A nanobody loop against ubiquitin conjugating enzyme E2 A

A phenylalanine at the end of a beta strand is the landmark of this site on ubiquitin conjugating enzyme E2 A, a eukaryotic protein that helps attach ubiquitin to other proteins. The binder, a nanobody, laid its long CDR3 loop along that strand and against a neighbouring helix. All structures and binding outcomes described here were predicted by computation, and none came from an experiment.

Target sequence: MSTPARRRLMRDFKRPEGTPFEDGTFKLTIEFTEEYPNKPPTVRFISKMFHPNVYADGSICLDILQNRWSPTYDVSSILTSIQSLLDEPNPNSPANSQAAQLYQENKREYEKRVSAIVEQSWRDC

Starting nanobody: QVQLVESGGGLVQAGGSLRLSCAASGRSISNFTQGWYRQAPGKQRELVAAINSRGSTDYGDFVKGRFTISRGNAKNTVYLQMNSLSVEDTAVYYCAAEEIVRLRGGGKLEVSLTYWGQGTQVTVSS

Co-folded model of the target and the binder:
Amino acid sequence: MSTPARRRLMRDFKRPEGTPFEDGTFKLTIEFTEEYPNKPPTVRFISKMFHPNVYADGSICLDILQNRWSPTYDVSSILTSIQSLLDEPNPNSPANSQAAQLYQENKREYEKRVSAIVEQSWRDC
Amino acid sequence: QVQLVESGGGLVQAGGSLRLSCAASGRSISNFTQGWYRQAPGKQRELVAAINSRGSTDYGDFVKGRFTISRGNAKNTVYLQMNSLSVEDTAVYYCAAEEIVRLRGGGKLEVSLTYWGQGTQVTVSS
């Protein structure tokens, strides 16, 4: 993510540092049925995750995929929301209680667990 | 957005042949991996055949050379020629198209976008 590996966008834009997931590479699936965009697609992490709002099966507790879905949202909106969620967990939607507890009560241990997941993501690529 | 519509299913006697078609609309899918899956009652969906953008193919083990996937880029269409059909081939056949998108930002995301058709029934009578 960060390294000479970066060209996101423009190298001139400084990327925020300190996000625990920033060096990981994570695989997702998004499946569209004929009901899209009237209903949300099915989104799931394939990579192992440790995040307050991601269930053990990889599904995501995120309102825009559920009760706040809008037919105007596209893939870009969905992915941007997921990236924001990785950086800023929502404490009101816990899907992984251990991750949620560590995020609130022991950020140092939370980040250590996330670092291990980040390293694992490199092997899954 | 990509929409996929299957056609060509129906009833056929054992030993017979069918040709399934899958037409895409919305945008070009020439760079996608396209394929056919099937699902019989009580069974899980399984790969029948896939073809990538370079024309390389992959088949489910049960196909045993009986089926051929091919692609008509000008028509945005993929075909499945099914020969030597048997009762075990009875299932709903689904067309699928897959695009891989890679994003950067707060963590790199490698995203598999899979578009599914409604399915077409193939019934093989003995």

Residues are numbered sequentially along each chain, not by an antibody scheme. At the start, the binder's even-numbered residues from Lys108 to Trp116 made backbone hydrogen bonds along the target from Gly24 to the landmark Phe32, like an added strand in a sheet. Side chains alternate faces along a strand, and the intervening Leu109, Val111, Leu113 and Tyr115 met a largely hydrophobic target surface. Each variant was made from, and compared with, the best design so far, called the incumbent.

The Gly106→Arg variant was predicted to tighten the nanobody's grip. Glycine at this CDR3 position had only grazed the target, whereas arginine lay against the target's Glu22, made a backbone hydrogen bond to Gln83 and formed a salt bridge with Asp87. A long, positive side chain plausibly suited these acidic neighbours. The binder also shifted, bringing its Leu103 against the target's Gln83 and its Leu109 against Leu79. This variant became the incumbent.

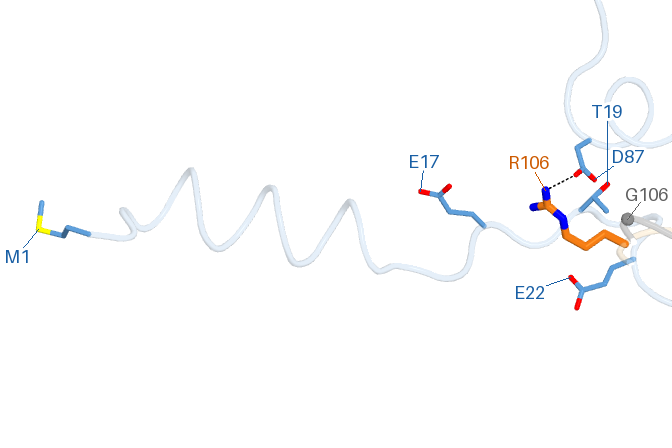
Gly106→Arg near the target's Thr19, Glu22 and Asp87, with the old side chain in gray, the new one in orange and target residues in blue. Each close-up shows one of several predicted models, with close polar atoms joined by dashes; the description keeps to bonds found in a majority of the models.

The Val111→Ile replacement hurt predicted binding badly. Both side chains, in the middle of the binder's paired strand, touched the target's Leu28, Ile30 and Leu79. Nearby, however, the binder's Leu109 traded Leu79 for Gln83, and its Trp116 lost a hydrogen bond to the target's Glu31. Valine probably filled the available space already, so that even one more carbon disturbed the fit.

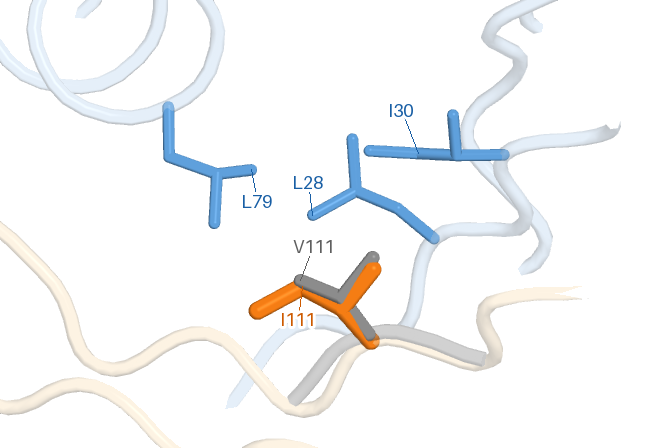
Val111→Ile among the target's Leu28, Ile30 and Leu79.

What Gly107→Ile did to computed binding, relative to the incumbent, was essentially nothing. Isoleucine gave up glycine's backbone hydrogen bond with the target's Glu22 but reached Thr19, Phe21, Phe26 and Leu86. The binder's Arg106 gained a backbone bond with the target's Asp23, while both it and Arg104 lost theirs to Gln83. New hydrophobic contact may have been offset by lost polar contact, and the replacement was not kept.

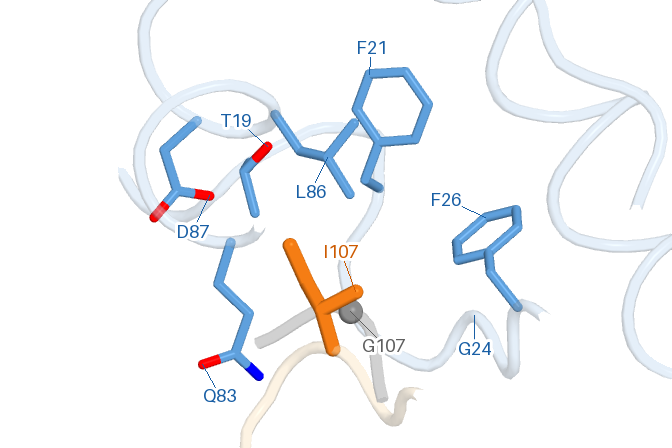
Gly107→Ile with the target's Thr19, Phe21, Phe26, Gln83 and Leu86.

For Leu113→Ile, predicted binding moved in neither direction. Isoleucine rested against the target's Ile30, Phe32 and Val75, just as leucine had. This part of the hydrophobic surface apparently accepted either branching pattern in a side chain of the same size. The incumbent retained leucine.

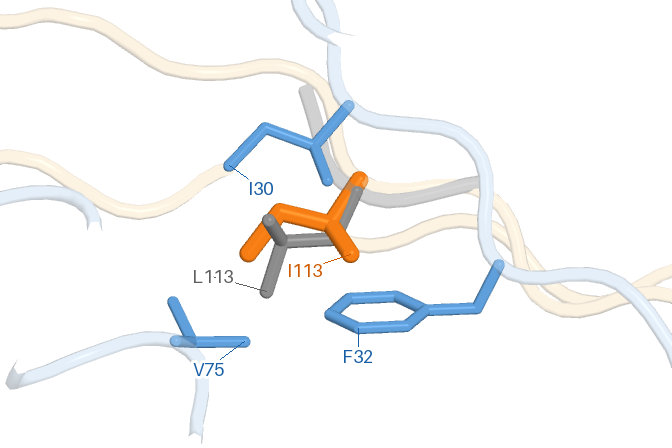
Leu113→Ile beside the target's Ile30, Phe32 and Val75.

Once the binder acquired Ser112→Asp, the modelled complex was far less stable. The backbone bonds with the target's Leu28 and Ile30 survived, but serine's contact with Thr29 disappeared, and the binder's Arg106 switched its salt bridge from Asp87 to Glu22. Aspartate is a poor strand former and costly to shield from water, which may explain a loss larger than the contacts suggested.

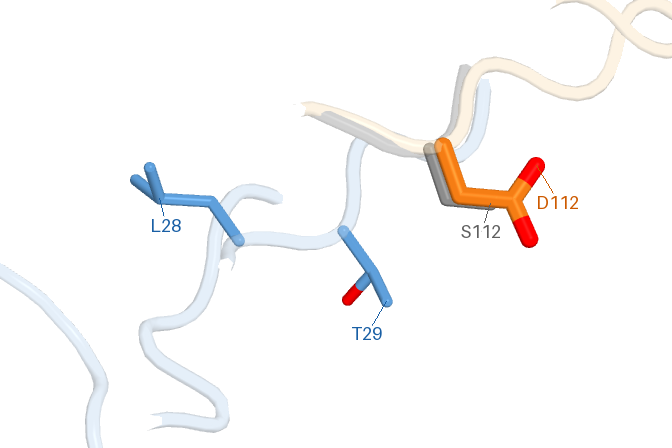
Ser112→Asp opposite the target's Leu28 and Thr29.

With Leu109→Val, the predicted grip loosened sharply. Leucine had reached Leu28 on the target's strand and Leu79 and Ile82 on its helix, while the shorter valine merely brushed Phe26 and Leu28. The binder shifted, and its Leu103, Arg104 and Gly107 all lost contacts with the target's Gln83. Leucine's reach seemed to help seat the loop against the helix.

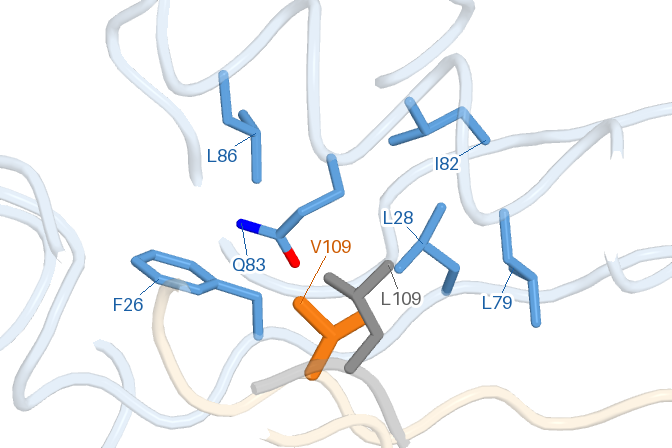
Leu109→Val with the target's Phe26, Leu28, Leu79 and Ile82.

The Thr114→Ile replacement helped binding in the prediction. Isoleucine preserved the backbone bonds with the target's Ile30 and Phe32 and added contact with Glu31. It shares threonine's strand-friendly branching at the beta carbon, and its larger nonpolar surface probably covered the carbon stem of the glutamate. Elsewhere, the binder's Arg106 gained contact with the target's Thr19 and lost its backbone bond to Gln83. The new incumbent carried Gly106→Arg + Thr114→Ile.

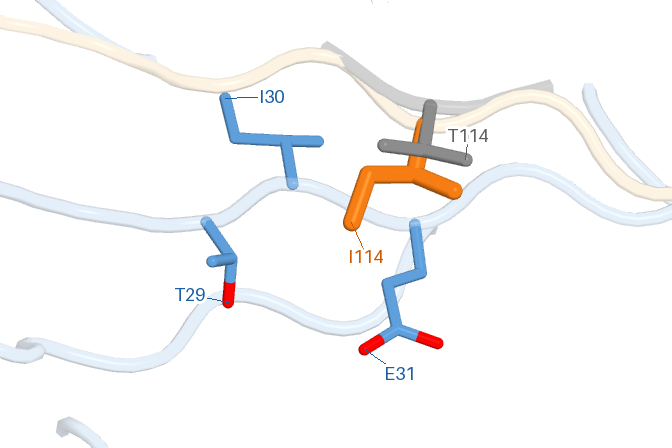
Thr114→Ile alongside the target's Thr29, Ile30 and Glu31.

The effect of Leu109→Gln, relative to this incumbent, was to reduce predicted binding. Glutamine lost leucine's hold on the target's Leu28 and Leu79 and only skimmed Phe26 and Gln83. The binder moved, its Leu103 and Arg104 letting go of Gln83. Glutamine has enough length, but its polar amide was presumably a poor partner for those leucines.

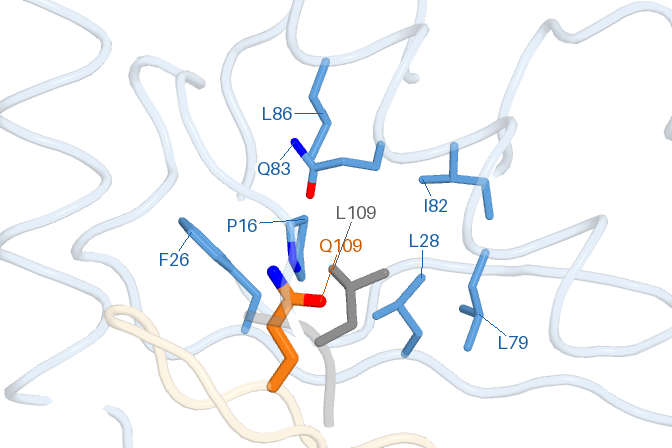
Leu109→Gln with the target's Phe26, Leu28, Leu79 and Gln83.

For the reversion Arg106→Gly, the direction of computed binding was downward. In this incumbent, arginine lay against the target's Thr19 and Glu22, with Glu22 as its salt-bridge partner. Glycine kept only a faint touch on Glu22, and the binder's Leu103 and Gly107 lost contacts with Gln83. The result supported the value of arginine near these acidic residues, although its exact partner varied between models.

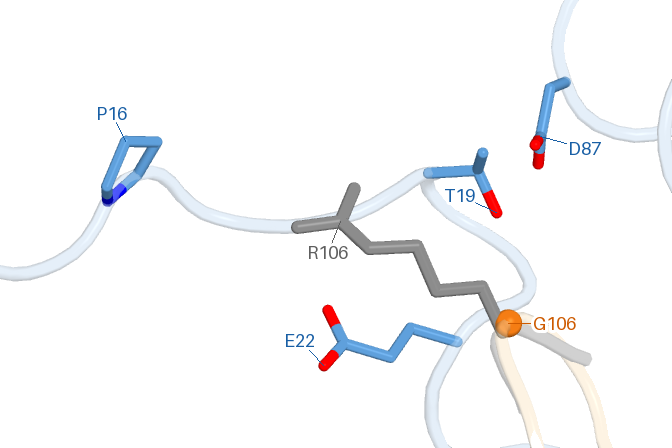
Arg106→Gly near the target's Thr19, Glu22 and Asp87.

With Glu110→Asp in the binder, the complex was expected to be about as stable as before. The shorter acid kept the backbone bonds with the target's Phe26 and Leu28 but no longer leaned on Lys27. That side-chain contact seemed dispensable, and the nearby positive lysine may have made aspartate tolerable here. Glutamate stayed in the incumbent.

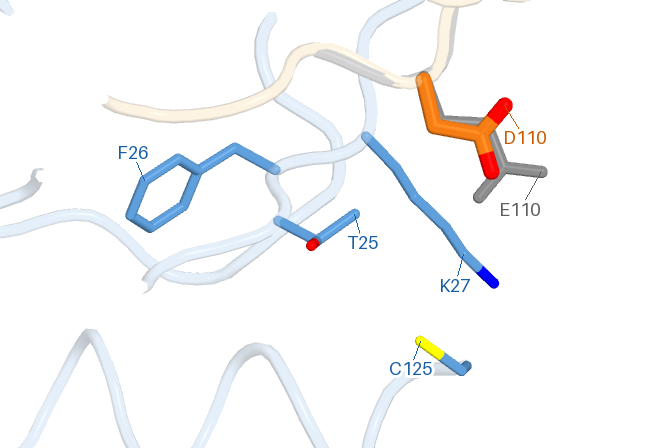
Glu110→Asp beside the target's Thr25, Phe26 and Lys27.

The modelled grip of the Leu109→Ile variant was much looser. Isoleucine retained contact with the target's Leu28 but not Leu79, and the binder's Leu103, Arg104 and Gly107 lost their contacts with Gln83. Since isoleucine and leucine are isomers, shape was the likely cause. Both beta-branched residues tried here fared worse than polar glutamine, suggesting a need for a side chain that is slim near the backbone and hydrophobic farther out.

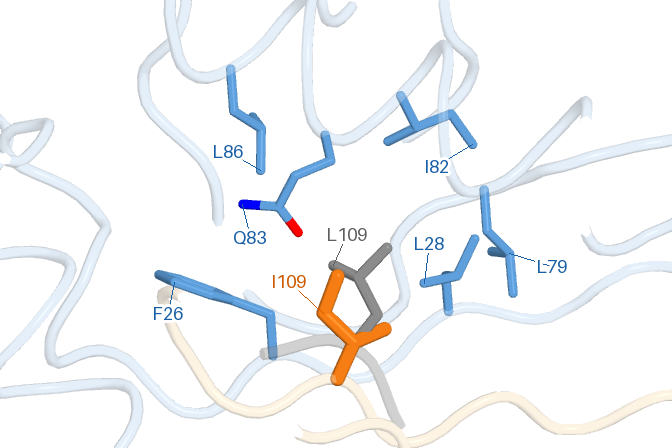
Leu109→Ile with the target's Leu28, Leu79, Ile82 and Gln83.

The Tyr115→Arg replacement, at the end of CDR3, hurt predicted binding. Arginine still touched the target's Phe32, but the adjacent framework residue Trp116 lost its backbone bond with that phenylalanine. A flexible, charged chain was probably a poorer partner for the ring than tyrosine had been.

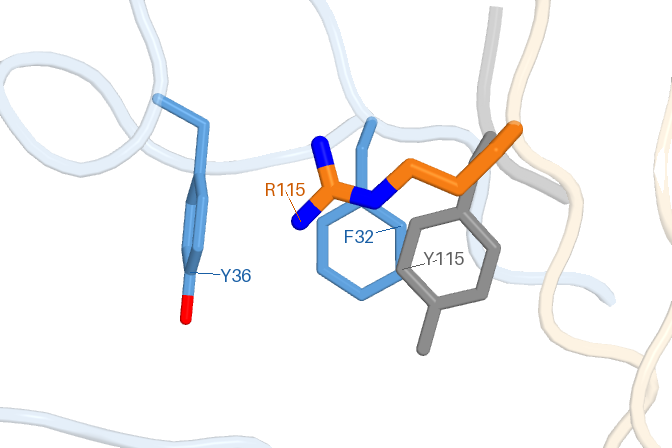
Tyr115→Arg near the target's Phe32 and Tyr36.

What Lys108→Tyr did to computed binding was reduce it. Lysine had rested on the target's Thr25 while its backbone bonded with Gly24 and Phe26, and tyrosine kept only the link to Phe26. The binder's Leu103 and Arg104 also parted from the target's Gln83. The bulky ring appeared to fray the beginning of the paired strand.

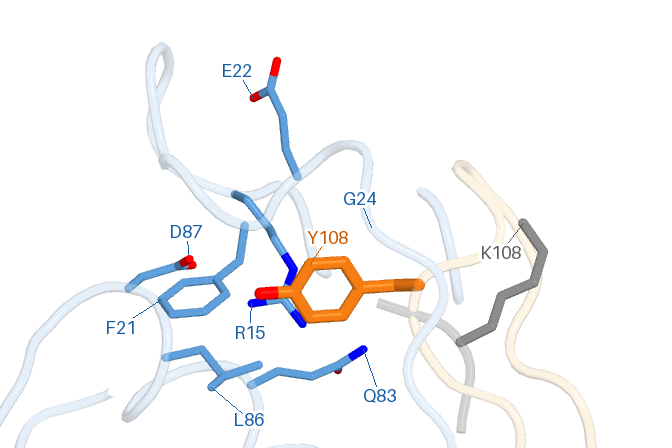
Lys108→Tyr with the target's Phe21, Glu22, Gly24 and Gln83.

For Val111→Tyr, predicted binding went steeply downward. The variant could not be placed reliably on the target, so no new contacts could be read. Valine had nestled among the target's Leu28, Ile30 and Leu79, and a space apparently too tight for isoleucine was unlikely to hold an aromatic ring.

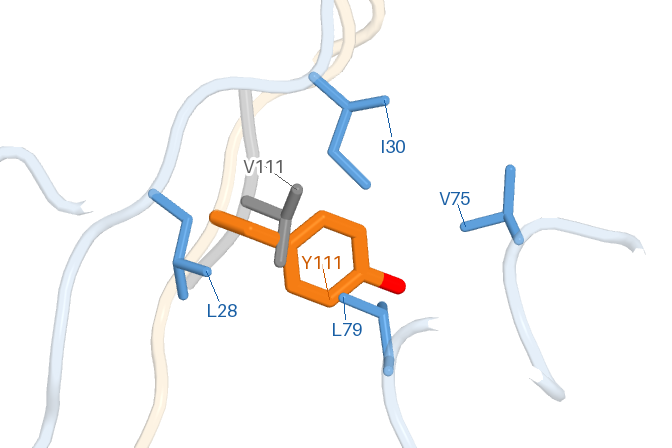
Val111→Tyr laid onto the incumbent's pose, with the target's Leu28, Ile30, Val75 and Leu79.

When the binder took on Ile114→Asp, the complex was predicted to be far less stable. Here too the modelling gave no trustworthy arrangement, which left the explanation to general chemistry. Aspartate would put a negative charge beside the target's Glu31, where isoleucine had offered a nonpolar surface, and it favors strand geometry less than either isoleucine or threonine.

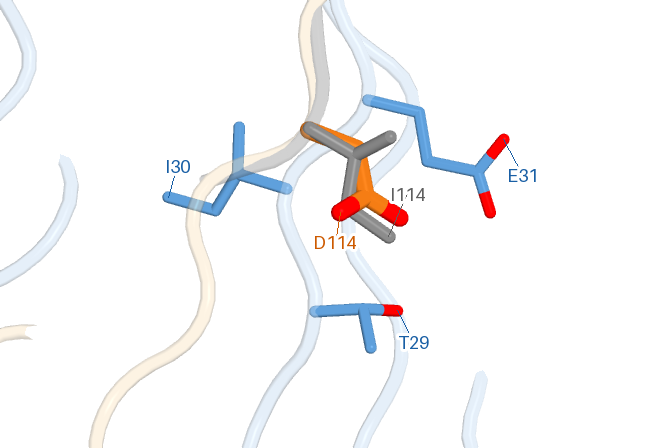
Ile114→Asp laid onto the incumbent's pose, with the target's Thr29, Ile30 and Glu31.

The Tyr115→Val variant loosened the predicted grip. Valine still met the target's Phe32, and the only contact lost was a distant one, between the binder's Arg106 and the target's Thr19, so the contacts explained little. Taken with the arginine result, this suggested that tyrosine's broad aromatic face was what suited Phe32.

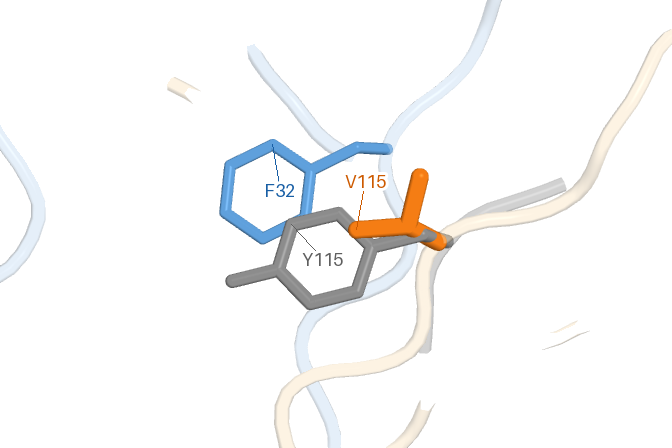
Tyr115→Val beside the target's Phe32.

The Gly105→Leu replacement, in the CDR3 stretch leading into the strand, hurt modelled binding. Glycine had scarcely met the target, whereas leucine settled against its Gln83. At the same time, the binder's Leu103 lost contact with that glutamine, and Arg104 and Gly107 lost their backbone bonds to it. Leucine may have displaced its neighbours or restricted a bend that glycine allowed.

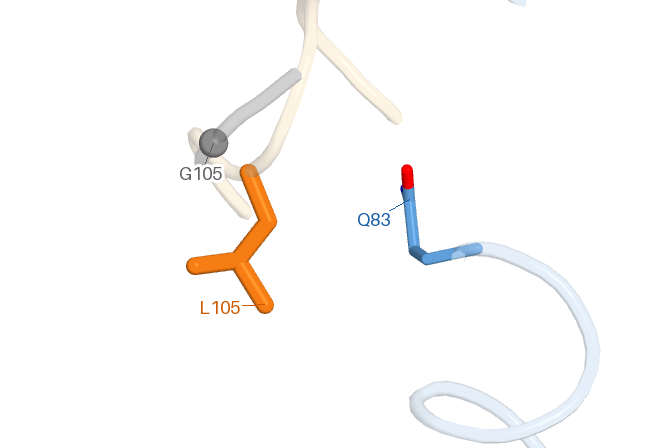
Gly105→Leu beside the target's Gln83.

The effect of Gly107→Ile, now tried on the incumbent containing Ile114, was to improve predicted binding. Isoleucine exchanged glycine's backbone bonds to the target's Glu22 and Gln83 for contact with Thr19, Phe21, Phe26 and Leu86, and the binder's Arg106 again gained a backbone bond with Asp23. Covering this mostly hydrophobic patch presumably outweighed the losses, which included the contacts of the binder's Leu103 and Arg104 with Gln83. The contacts did not show why the same replacement had been neutral alongside Thr114. This time it was kept.

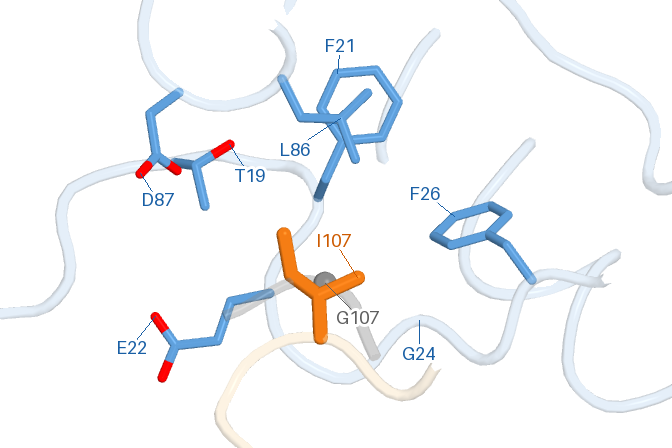
Gly107→Ile with the target's Thr19, Phe21, Glu22, Phe26 and Leu86.

The best design overall carried Gly106→Arg + Gly107→Ile + Thr114→Ile. It was predicted to bind far better than the starting nanobody, and its interface was modelled with confidence.

Final nanobody: QVQLVESGGGLVQAGGSLRLSCAASGRSISNFTQGWYRQAPGKQRELVAAINSRGSTDYGDFVKGRFTISRGNAKNTVYLQMNSLSVEDTAVYYCAAEEIVRLRGRIKLEVSLIYWGQGTQVTVSS

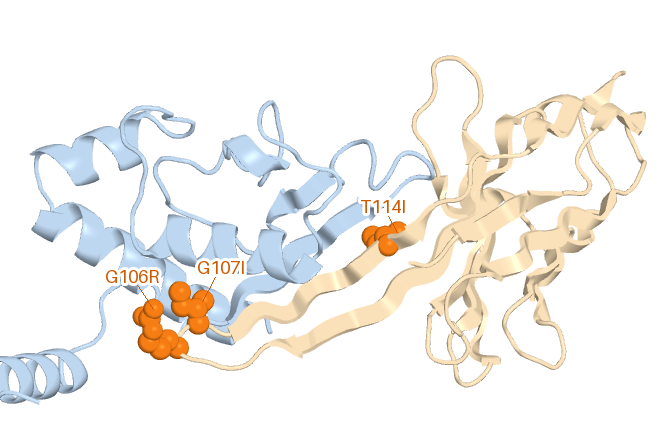
The whole final complex, with the target in pale blue, the binder in pale orange and the side chains that differ from the start as orange spheres.

For this target, the predictions favored a CDR3 that paired its backbone with the target from Gly24 to Phe32 and presented closely fitted side chains to the hydrophobic surface alongside. On the binder, that meant leucine at 109 to reach between strand and helix, compact valine at 111, leucine or isoleucine at 113, and tyrosine at 115 against the target's Phe32. On the strand's other face, they favored lysine at 108, either acid at 110, serine at 112 and isoleucine at 114. In the preceding bend, they favored glycine at 105, arginine at 106 near the target's Glu22 and Asp87, and, with Ile114 present, isoleucine at 107 against the target's Phe21, Phe26 and Leu86.

The predictions argued most strongly against beta branching at binder position 109, extra bulk at 111 and aspartate at 112 or 114. They also disfavored leucine at 105, tyrosine at 108, a polar amide at 109 and loss of the ring at 115. Hydrophobic side chains appeared to help only where their size and shape matched the space the target offered.